Designing a minibinder for the nitrite reductase small subunit NirD

The target is the nitrite reductase small subunit NirD from Planctomycetota.

Target sequence: MSLFAPESNPQWVRLCKLDELPKNQGKRFTVEGSEIAVFRTETGVFATDDYCPHMGDSLSAGRIWEGTVVCPRHMWAFRLTDGKCTDVPTLAVTTYQVDVRDGWVFIKRPNTSSPE

Starting binder sequence: PSYEERLKRLVDERLPDEAEEFRRIVKIIAKYVSPTMLRRMFEILSQRSPEEIRSNLIAVGELVLAMHQ

Backbone model:
């Protein structure tokens, strides 16, 4: 069991205070050159790439709807828990692990562990 | 009424000069997308500008036709 130590753990990035996230909306963050969408919902905090995988529309601008985020261009819904599209089974958006600790929101970058 | 019919009424109200064209687009979309997606489209688009409604219906219509050749 590893302690979560955000300032010294390169796998975790501290984003903001929880209170800075708008309820039932997305907010975009630039993390090391990547655009990340973070969503505060009634069931938790979730994070995805901000670019819709179909045509690159901003998901942080999309509506949260029944556990999904809805791309504003084509209205495709991506599950916040795993990023899979409910309308097109072969589409998915990358998700990131989120941890909320002491009122702070952290994300874990996917594939941050190298083979070594 | 069905969400297809609700979308058609939304088109009549918000896009009156183009209503006939966009009602046909809604009919095409309704043939290929799930009832859940139609409900989602109606709930979201009912709160959008005419330009956003127009843009979304064209985009979805073109996409469903392309996917079903």
């Amino acid at each position: 069991m590893s302690l979560f130590a955000p300032e010294s753990n390169p796998q975790w990035v501290r984003l903001c205070k929880l209170d800075e996230l708008p309820k039932n909306q997305g907010k975009r963050f630039t993390v090391e050159g990547s655009e990340i969408a973070v969503f505060r919902t009634e069931t938790g905090v979730f994070a995805t790439d901000d670019y819709c995988p179909h045509m690159g529309d901003s998901l942080s601008a999309g509506r949260i709807w029944e556990g999904t985020v809805v791309c504003p261009r084509h209205m495709w819904a991506f599950r916040l828990t795993d990023g899979k599209c409910t309308d097109v089974p072969t589409l998915a958006v990358t998700t990131y692990q989120v941890d909320v600790r002491d009122g702070w929101v952290f994300i874990k970058r996917p594939n941050t562990s190298s083979p070594e | 009424p069905s969400y297809e019919e609700r979308l058609k009424r939304l088109v009549d109200e918000r896009l009156p000069d183009e209503a006939e064209e966009f009602r046909r687009i809604v009919k095409i979309i309704a043939k290929y997308v799930s009832p859940t997606m139609l409900r989602r489209m109606f709930e979201i688009l009912s709160q959008r500008s005419p330009e956003e409604i127009r843009s979304n219906l064209i985009a979805v219509g073109e996409l469903v036709l392309a996917m079903h050749q």

Every structure and binding outcome here is computed rather than measured.

1. Binder R40, on helix 3, lies against target W65, V70 and A77, hydrogen-bonds to the M75 backbone and forms a salt bridge with D87. Binder N56, on helix 4, touches target M75 and hydrogen-bonds to the R73 backbone. True or false: R40->I with N56->I would favor binding relative to the starting design. Prediction: False; it would strongly disfavor binding. No reliable complex emerges, probably because isoleucine side chains cannot supply those polar bonds. The starting design remains the running best.

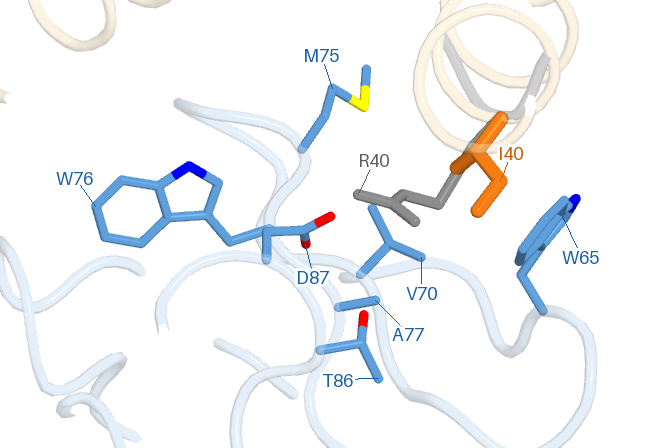
R40->I overlaid on the earlier pose near target W65, M75 and D87, with the old side chain gray, the new one orange and target residues blue. Each close-up shows one of several predicted models, with close polar atoms joined by dashes; the description keeps to bonds found in a majority of the models.

2. On binder helix 4, V60 rests against target H74, and M67 grazes target W76. Claim: the V60->N, M67->F candidate binds better than the running best. Agree or disagree? Prediction: Disagree; it binds far worse. Its placement is uncertain. Asparagine may suit a nonpolar contact poorly, or the rigid phenylalanine may not fit.

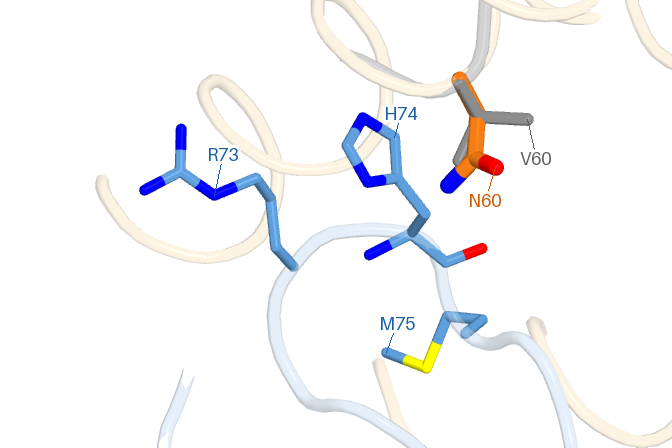
V60->N overlaid on the earlier pose near target R73, H74 and M75.

3. Binder R40 pairs with target D87, while binder L45 touches target M75. Would R40->D with L45->W be expected to raise or lower binding? Prediction: Lower it, by a lot. The model finds no dependable arrangement. Aspartate would bring a negative charge toward the acidic D87, and tryptophan could crowd M75.

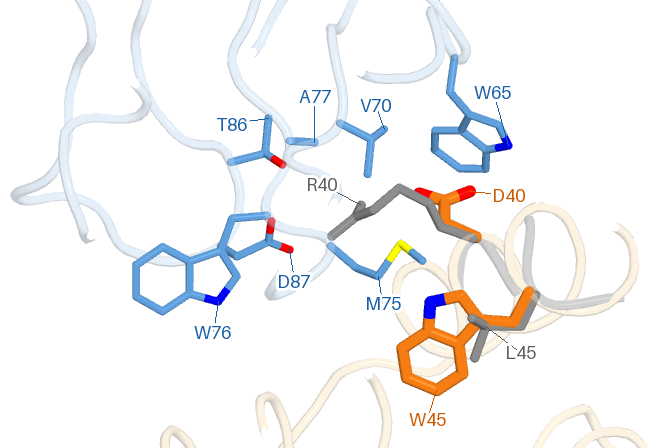
R40->D and L45->W overlaid on the earlier pose near target W65, M75 and D87.

4. Binder T36 and R40 both lean on target W65, with R40 also reaching D87. Rate T36->N with R40->Y: helps, hurts or neutral? Prediction: Hurts badly. The docking is unreliable. Tyrosine offers a packing surface but no positive charge, a plausible cause, though T36->N may contribute.

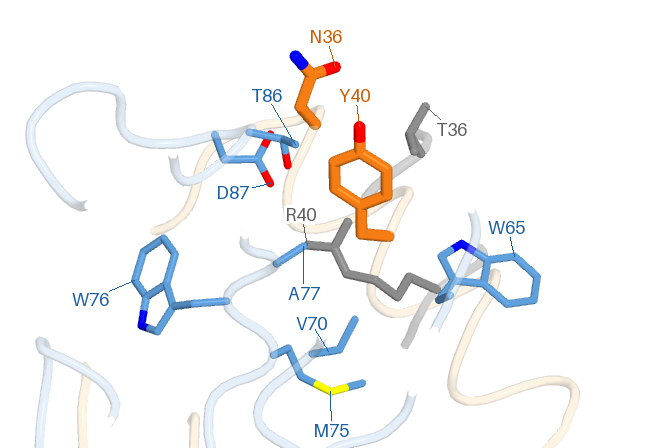
R40->Y and T36->N near target W65, M75 and D87.

5. Binder I44 sits against target R63, V70 and M75, and binder V60 against target H74. True or false: I44->M with V60->L would favor binding relative to the running best. Prediction: False; it would disfavor binding. The complex is again uncertain. Both swaps stay hydrophobic, so shape may matter at one or both sites.

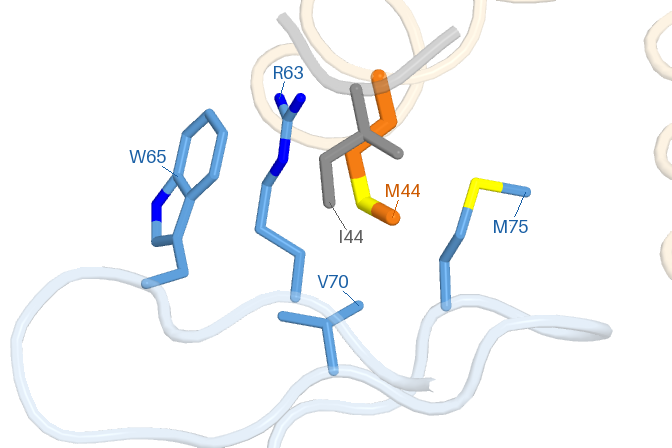
I44->M near target R63, W65, V70 and M75.

6. The same binder residues, I44 and V60, cover target V70, M75 and H74. Claim: the I44->D, V60->Q candidate is a better binder than the running best. Agree or disagree? Prediction: Disagree; it binds much worse. No trustworthy pose results. Burying charged or polar groups on this largely nonpolar patch is probably costly.

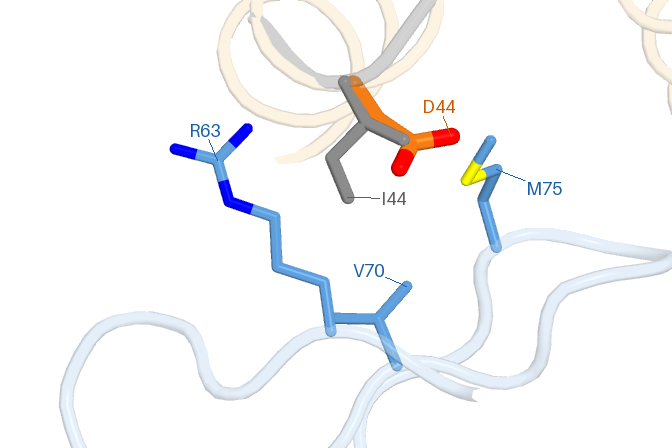
I44->D overlaid on the earlier pose near target R63, V70 and M75.

7. Binder R39 lies on target W65 and forms a salt bridge with E66, while binder M41 touches target M75. Would R39->V with M41->L be expected to raise or lower binding? Prediction: Lower it sharply. The binder has no clear placement. Valine cannot make the salt bridge, and leucine is less adaptable than methionine; either could matter.

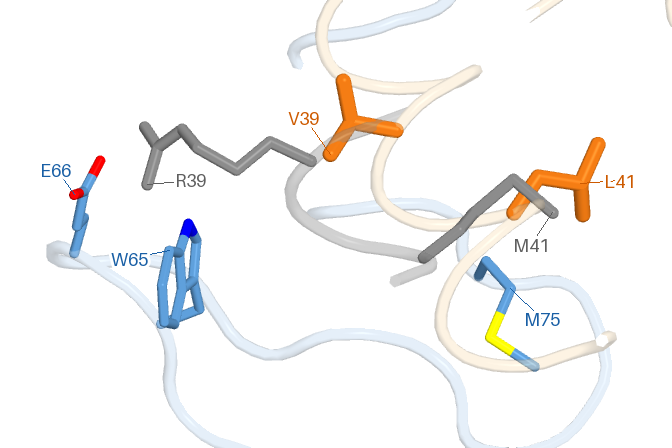
R39->V and M41->L near target W65, E66 and M75.

8. Binder R40 combines packing on target W65, V70 and A77 with bonds to the M75 backbone and D87. Rate R40->L alone: helps, hurts or neutral? Prediction: Hurts severely. This swap by itself leaves the pose unreliable, suggesting that hydrophobic bulk cannot replace arginine's reach, charge and hydrogen bonding.

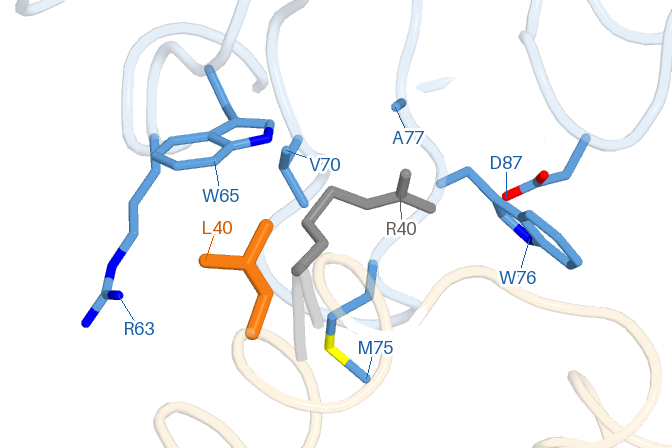
R40->L near target W65, V70, M75 and D87.

9. Binder K8, on helix 1, has no lasting target contact, and binder E43, on helix 3, hydrogen-bonds to target W65. True or false: K8->L with E43->D would favor binding relative to the running best. Prediction: True, and strongly. L8 stays off the interface, while D43 keeps the hydrogen bond but sits near the like-charged target E66. The contacts do not explain the gain, and neither swap is tested alone. Both enter the running best.

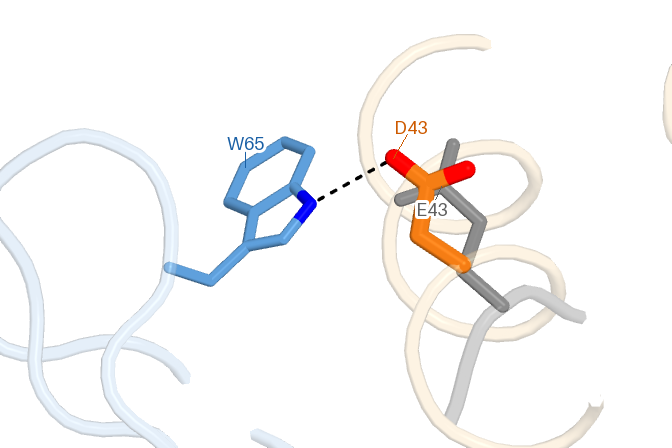
E43->D beside target W65.

10. Binder A59, on helix 4, rests against target R73. Claim: the A59->Q candidate binds better than the running best. Agree or disagree? Prediction: Disagree; it binds far worse. Q59 touches target M55 and H74, hydrogen-bonds to H74 and makes a backbone hydrogen bond with H54. But the binder shifts: its V33 and S34 reach target W76 and D87, while its R39 loses W65 and E66 and its R40 loses A77. The longer side chain probably displaces a better arrangement.

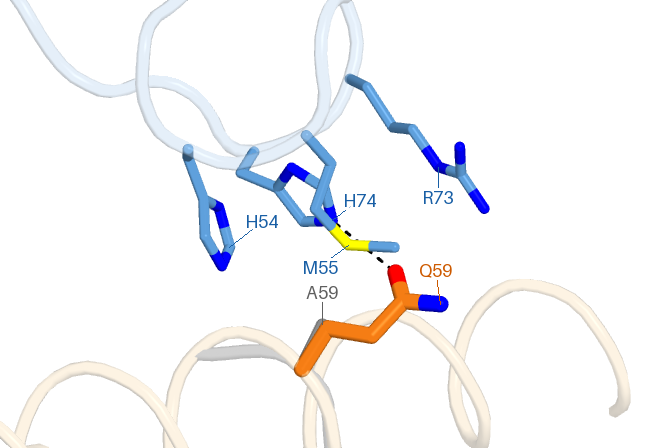
A59->Q near target H54, M55, R73 and H74, with the old binder overlaid on the new pose.

11. Binder S49, in the loop between helices 3 and 4, makes no steady contact with the target. Would S49->P be expected to raise or lower binding? Prediction: Raise it. P49 also stays clear of the target, so contacts offer no explanation; proline may stiffen the loop and steady the two helices. The swap joins the running best.

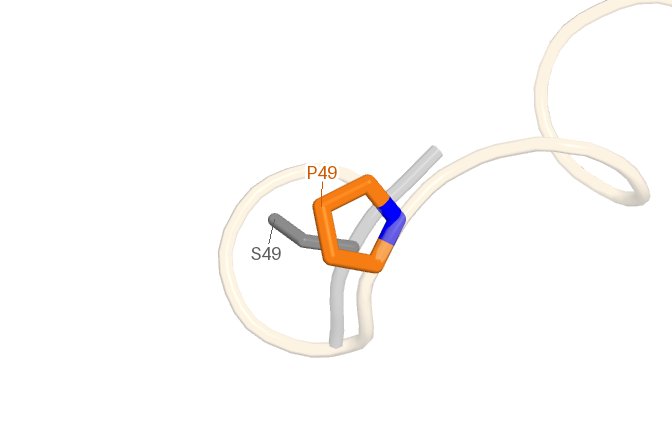
S49->P, with no target residue close enough to draw.

12. Binder D43 hydrogen-bonds to target W65 and sits near the acidic E66. Rate D43->W: helps, hurts or neutral? Prediction: Hurts. W43 lies against W65, but the hydrogen bond disappears, as does binder I44's contact with that ring. Those losses apparently outweigh relief from charge repulsion.

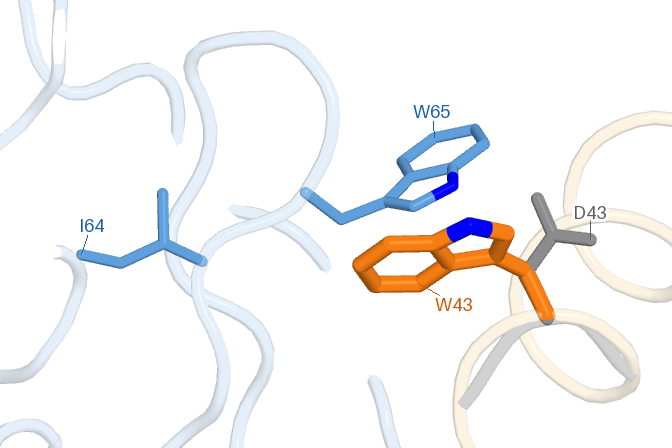
D43->W near target I64 and W65.

13. Binder E20, on helix 2, has no persistent target contact. True or false: E20->D would favor binding relative to the running best. Prediction: False; binding would be about the same. D20 keeps the charge and remains off the interface, which probably explains the indifference. The running best keeps E20.

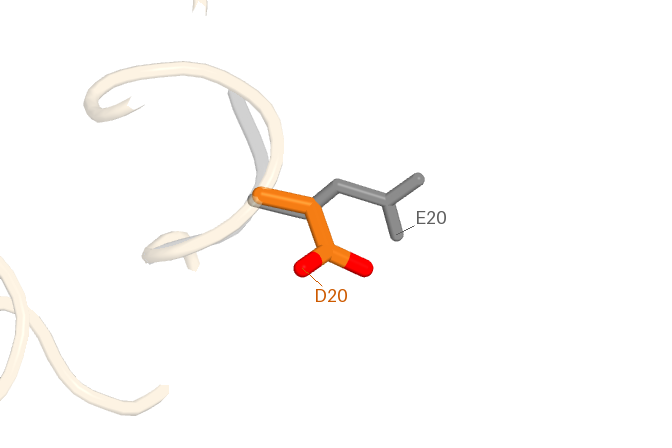
E20->D, with no target residue within drawing range.

14. Binder M37, on helix 3, touches target M75 and W76, while the binder's loop residue R48 lies near the like-charged target R63. Claim: the M37->F, R48->A candidate binds better than the running best. Agree or disagree? Prediction: Agree, it binds better. F37 keeps both contacts and adds target D87, A48 only brushes R63, and binder D43 now also rests against target W65. Fuller aromatic packing, less repulsion or both may be responsible. Both swaps are carried forward.

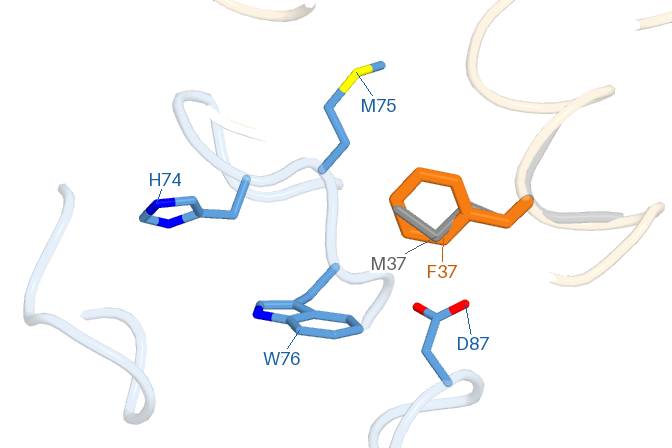
M37->F near target H74, M75, W76 and D87.

15. Binder A59 still touches target R73. Would A59->P be expected to raise or lower binding? Prediction: Neither; it would likely leave binding about unchanged. P59 keeps that contact, although binder L45 and V60 lose target M75. Compact proline seems to fit where glutamine does not. The running best retains A59.

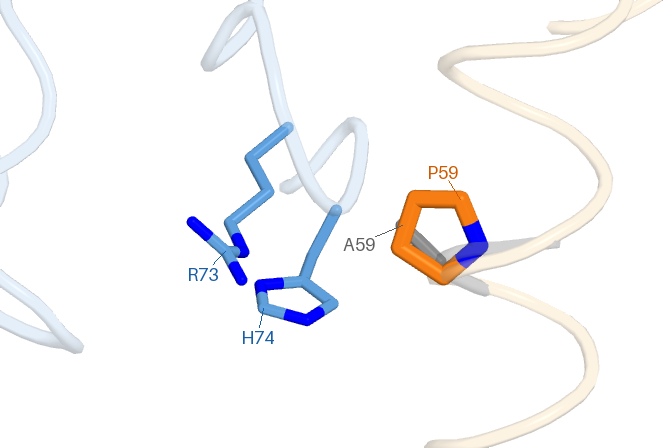
A59->P near target R73 and H74.

16. Binder I44 now nestles among target R63, W65, V70 and M75. Rate I44->Y: helps, hurts or neutral? Prediction: Hurts greatly. Y44 gains a backbone hydrogen bond with R63 but loses W65, and binder D43, A59 and V60 lose their packing on target W65, R73 and M75, respectively. The ring is probably too large for a site that suits isoleucine's shape.

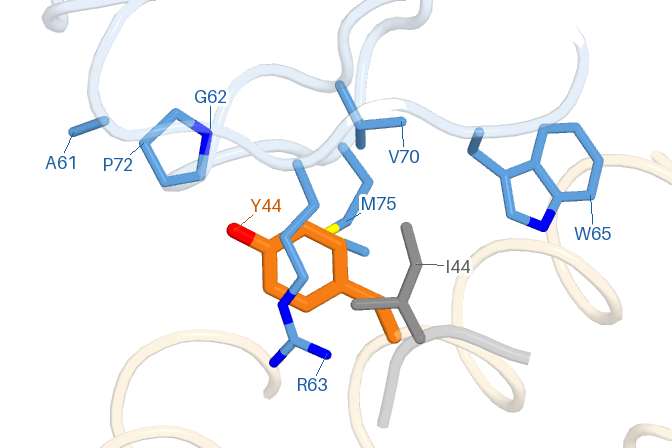
I44->Y near target R63, W65, V70 and M75.

17. Binder R40 still bonds to target D87 and the M75 backbone, and binder Q47 skims target R63. True or false: R40->H with Q47->W would favor binding relative to the running best. Prediction: False; it would strongly disfavor binding. No convincing complex forms in the model. Shorter, mostly neutral histidine probably cannot stand in for arginine, though the tryptophan's effect is not separated.

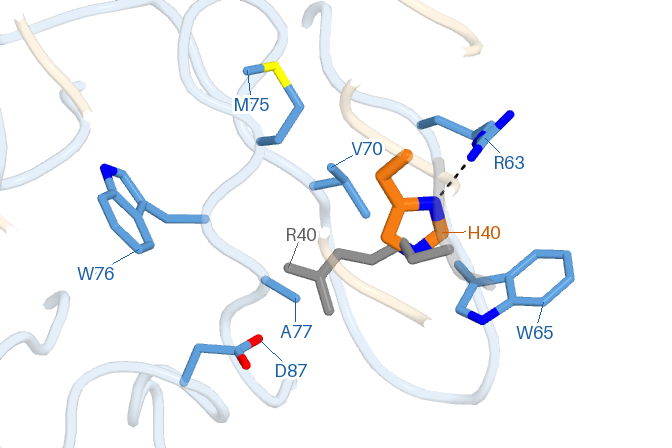
R40->H near target W65, M75 and D87.

18. Binder D43 touches and hydrogen-bonds to target W65, and binder I44 contacts target R63, W65, V70 and M75. Claim: the D43->V, I44->K candidate binds better than the running best. Agree or disagree? Prediction: Disagree; it binds far worse. V43 has no steady contact, while K44 touches M75 and hydrogen-bonds to the target's P72 backbone. The binder moves, gaining contacts with target D87, M75 and H74, but its T36 and R39 leave W65 and the E66 salt bridge breaks. The lost hydrogen bond, or a positive charge on the nonpolar patch beside R63, may drive the shift.

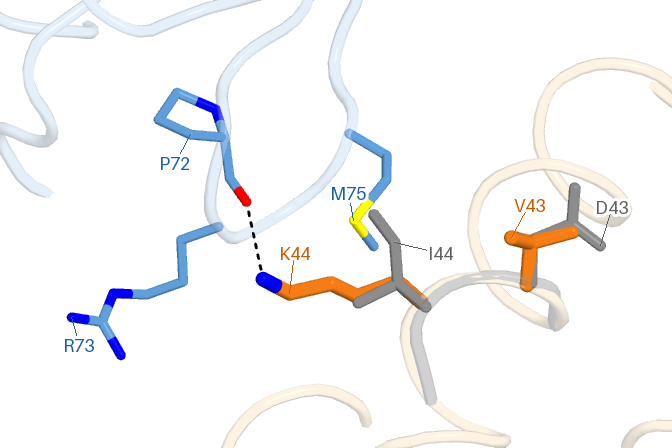
I44->K and D43->V near target P72, R73 and M75, with the old binder overlaid on the new pose.

The overall best is candidate 14, which carries K8->L, M37->F, E43->D, R48->A and S49->P. Its modelled interface is confident, and it is predicted to bind far better than the starting design.

Final binder sequence: PSYEERLLRLVDERLPDEAEEFRRIVKIIAKYVSPTFLRRMFDILSQAPPEEIRSNLIAVGELVLAMHQ

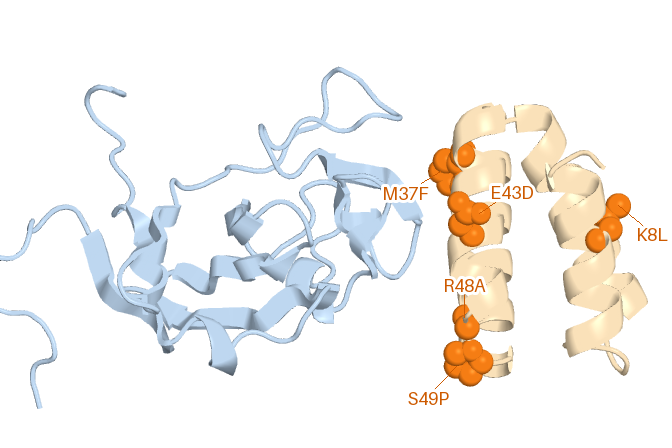
The final complex, with the target pale blue, the binder pale orange and side chains that differ from the start shown as orange spheres.

What does this target want from a binder? The predictions favor helices 3 and 4 covering the strand residues W65, V70, M75 and W76, with polar bonds around them. On the binder, they favor arginine at 40, reaching target D87 and the M75 backbone; isoleucine at 44, on the nonpolar patch; a short hydrogen-bonding residue such as aspartate at 43, beside target W65; and a compact residue at 59. Binder R39 and E52 form salt bridges with target E66 and R63, N56 bonds to the target's P72 and R73 backbone, and M41, L45, V60, L63 and M67 add nonpolar packing, though none of these is tested alone.

The predictions also favor proline at binder position 49, F37 together with A48, and L8 together with D43. They disfavor replacing R40, putting a large ring at 43 or 44, adding charge at 44 or placing a long side chain at 59, and they give little reason to seek new contacts that pull the binder away from target W65 and E66.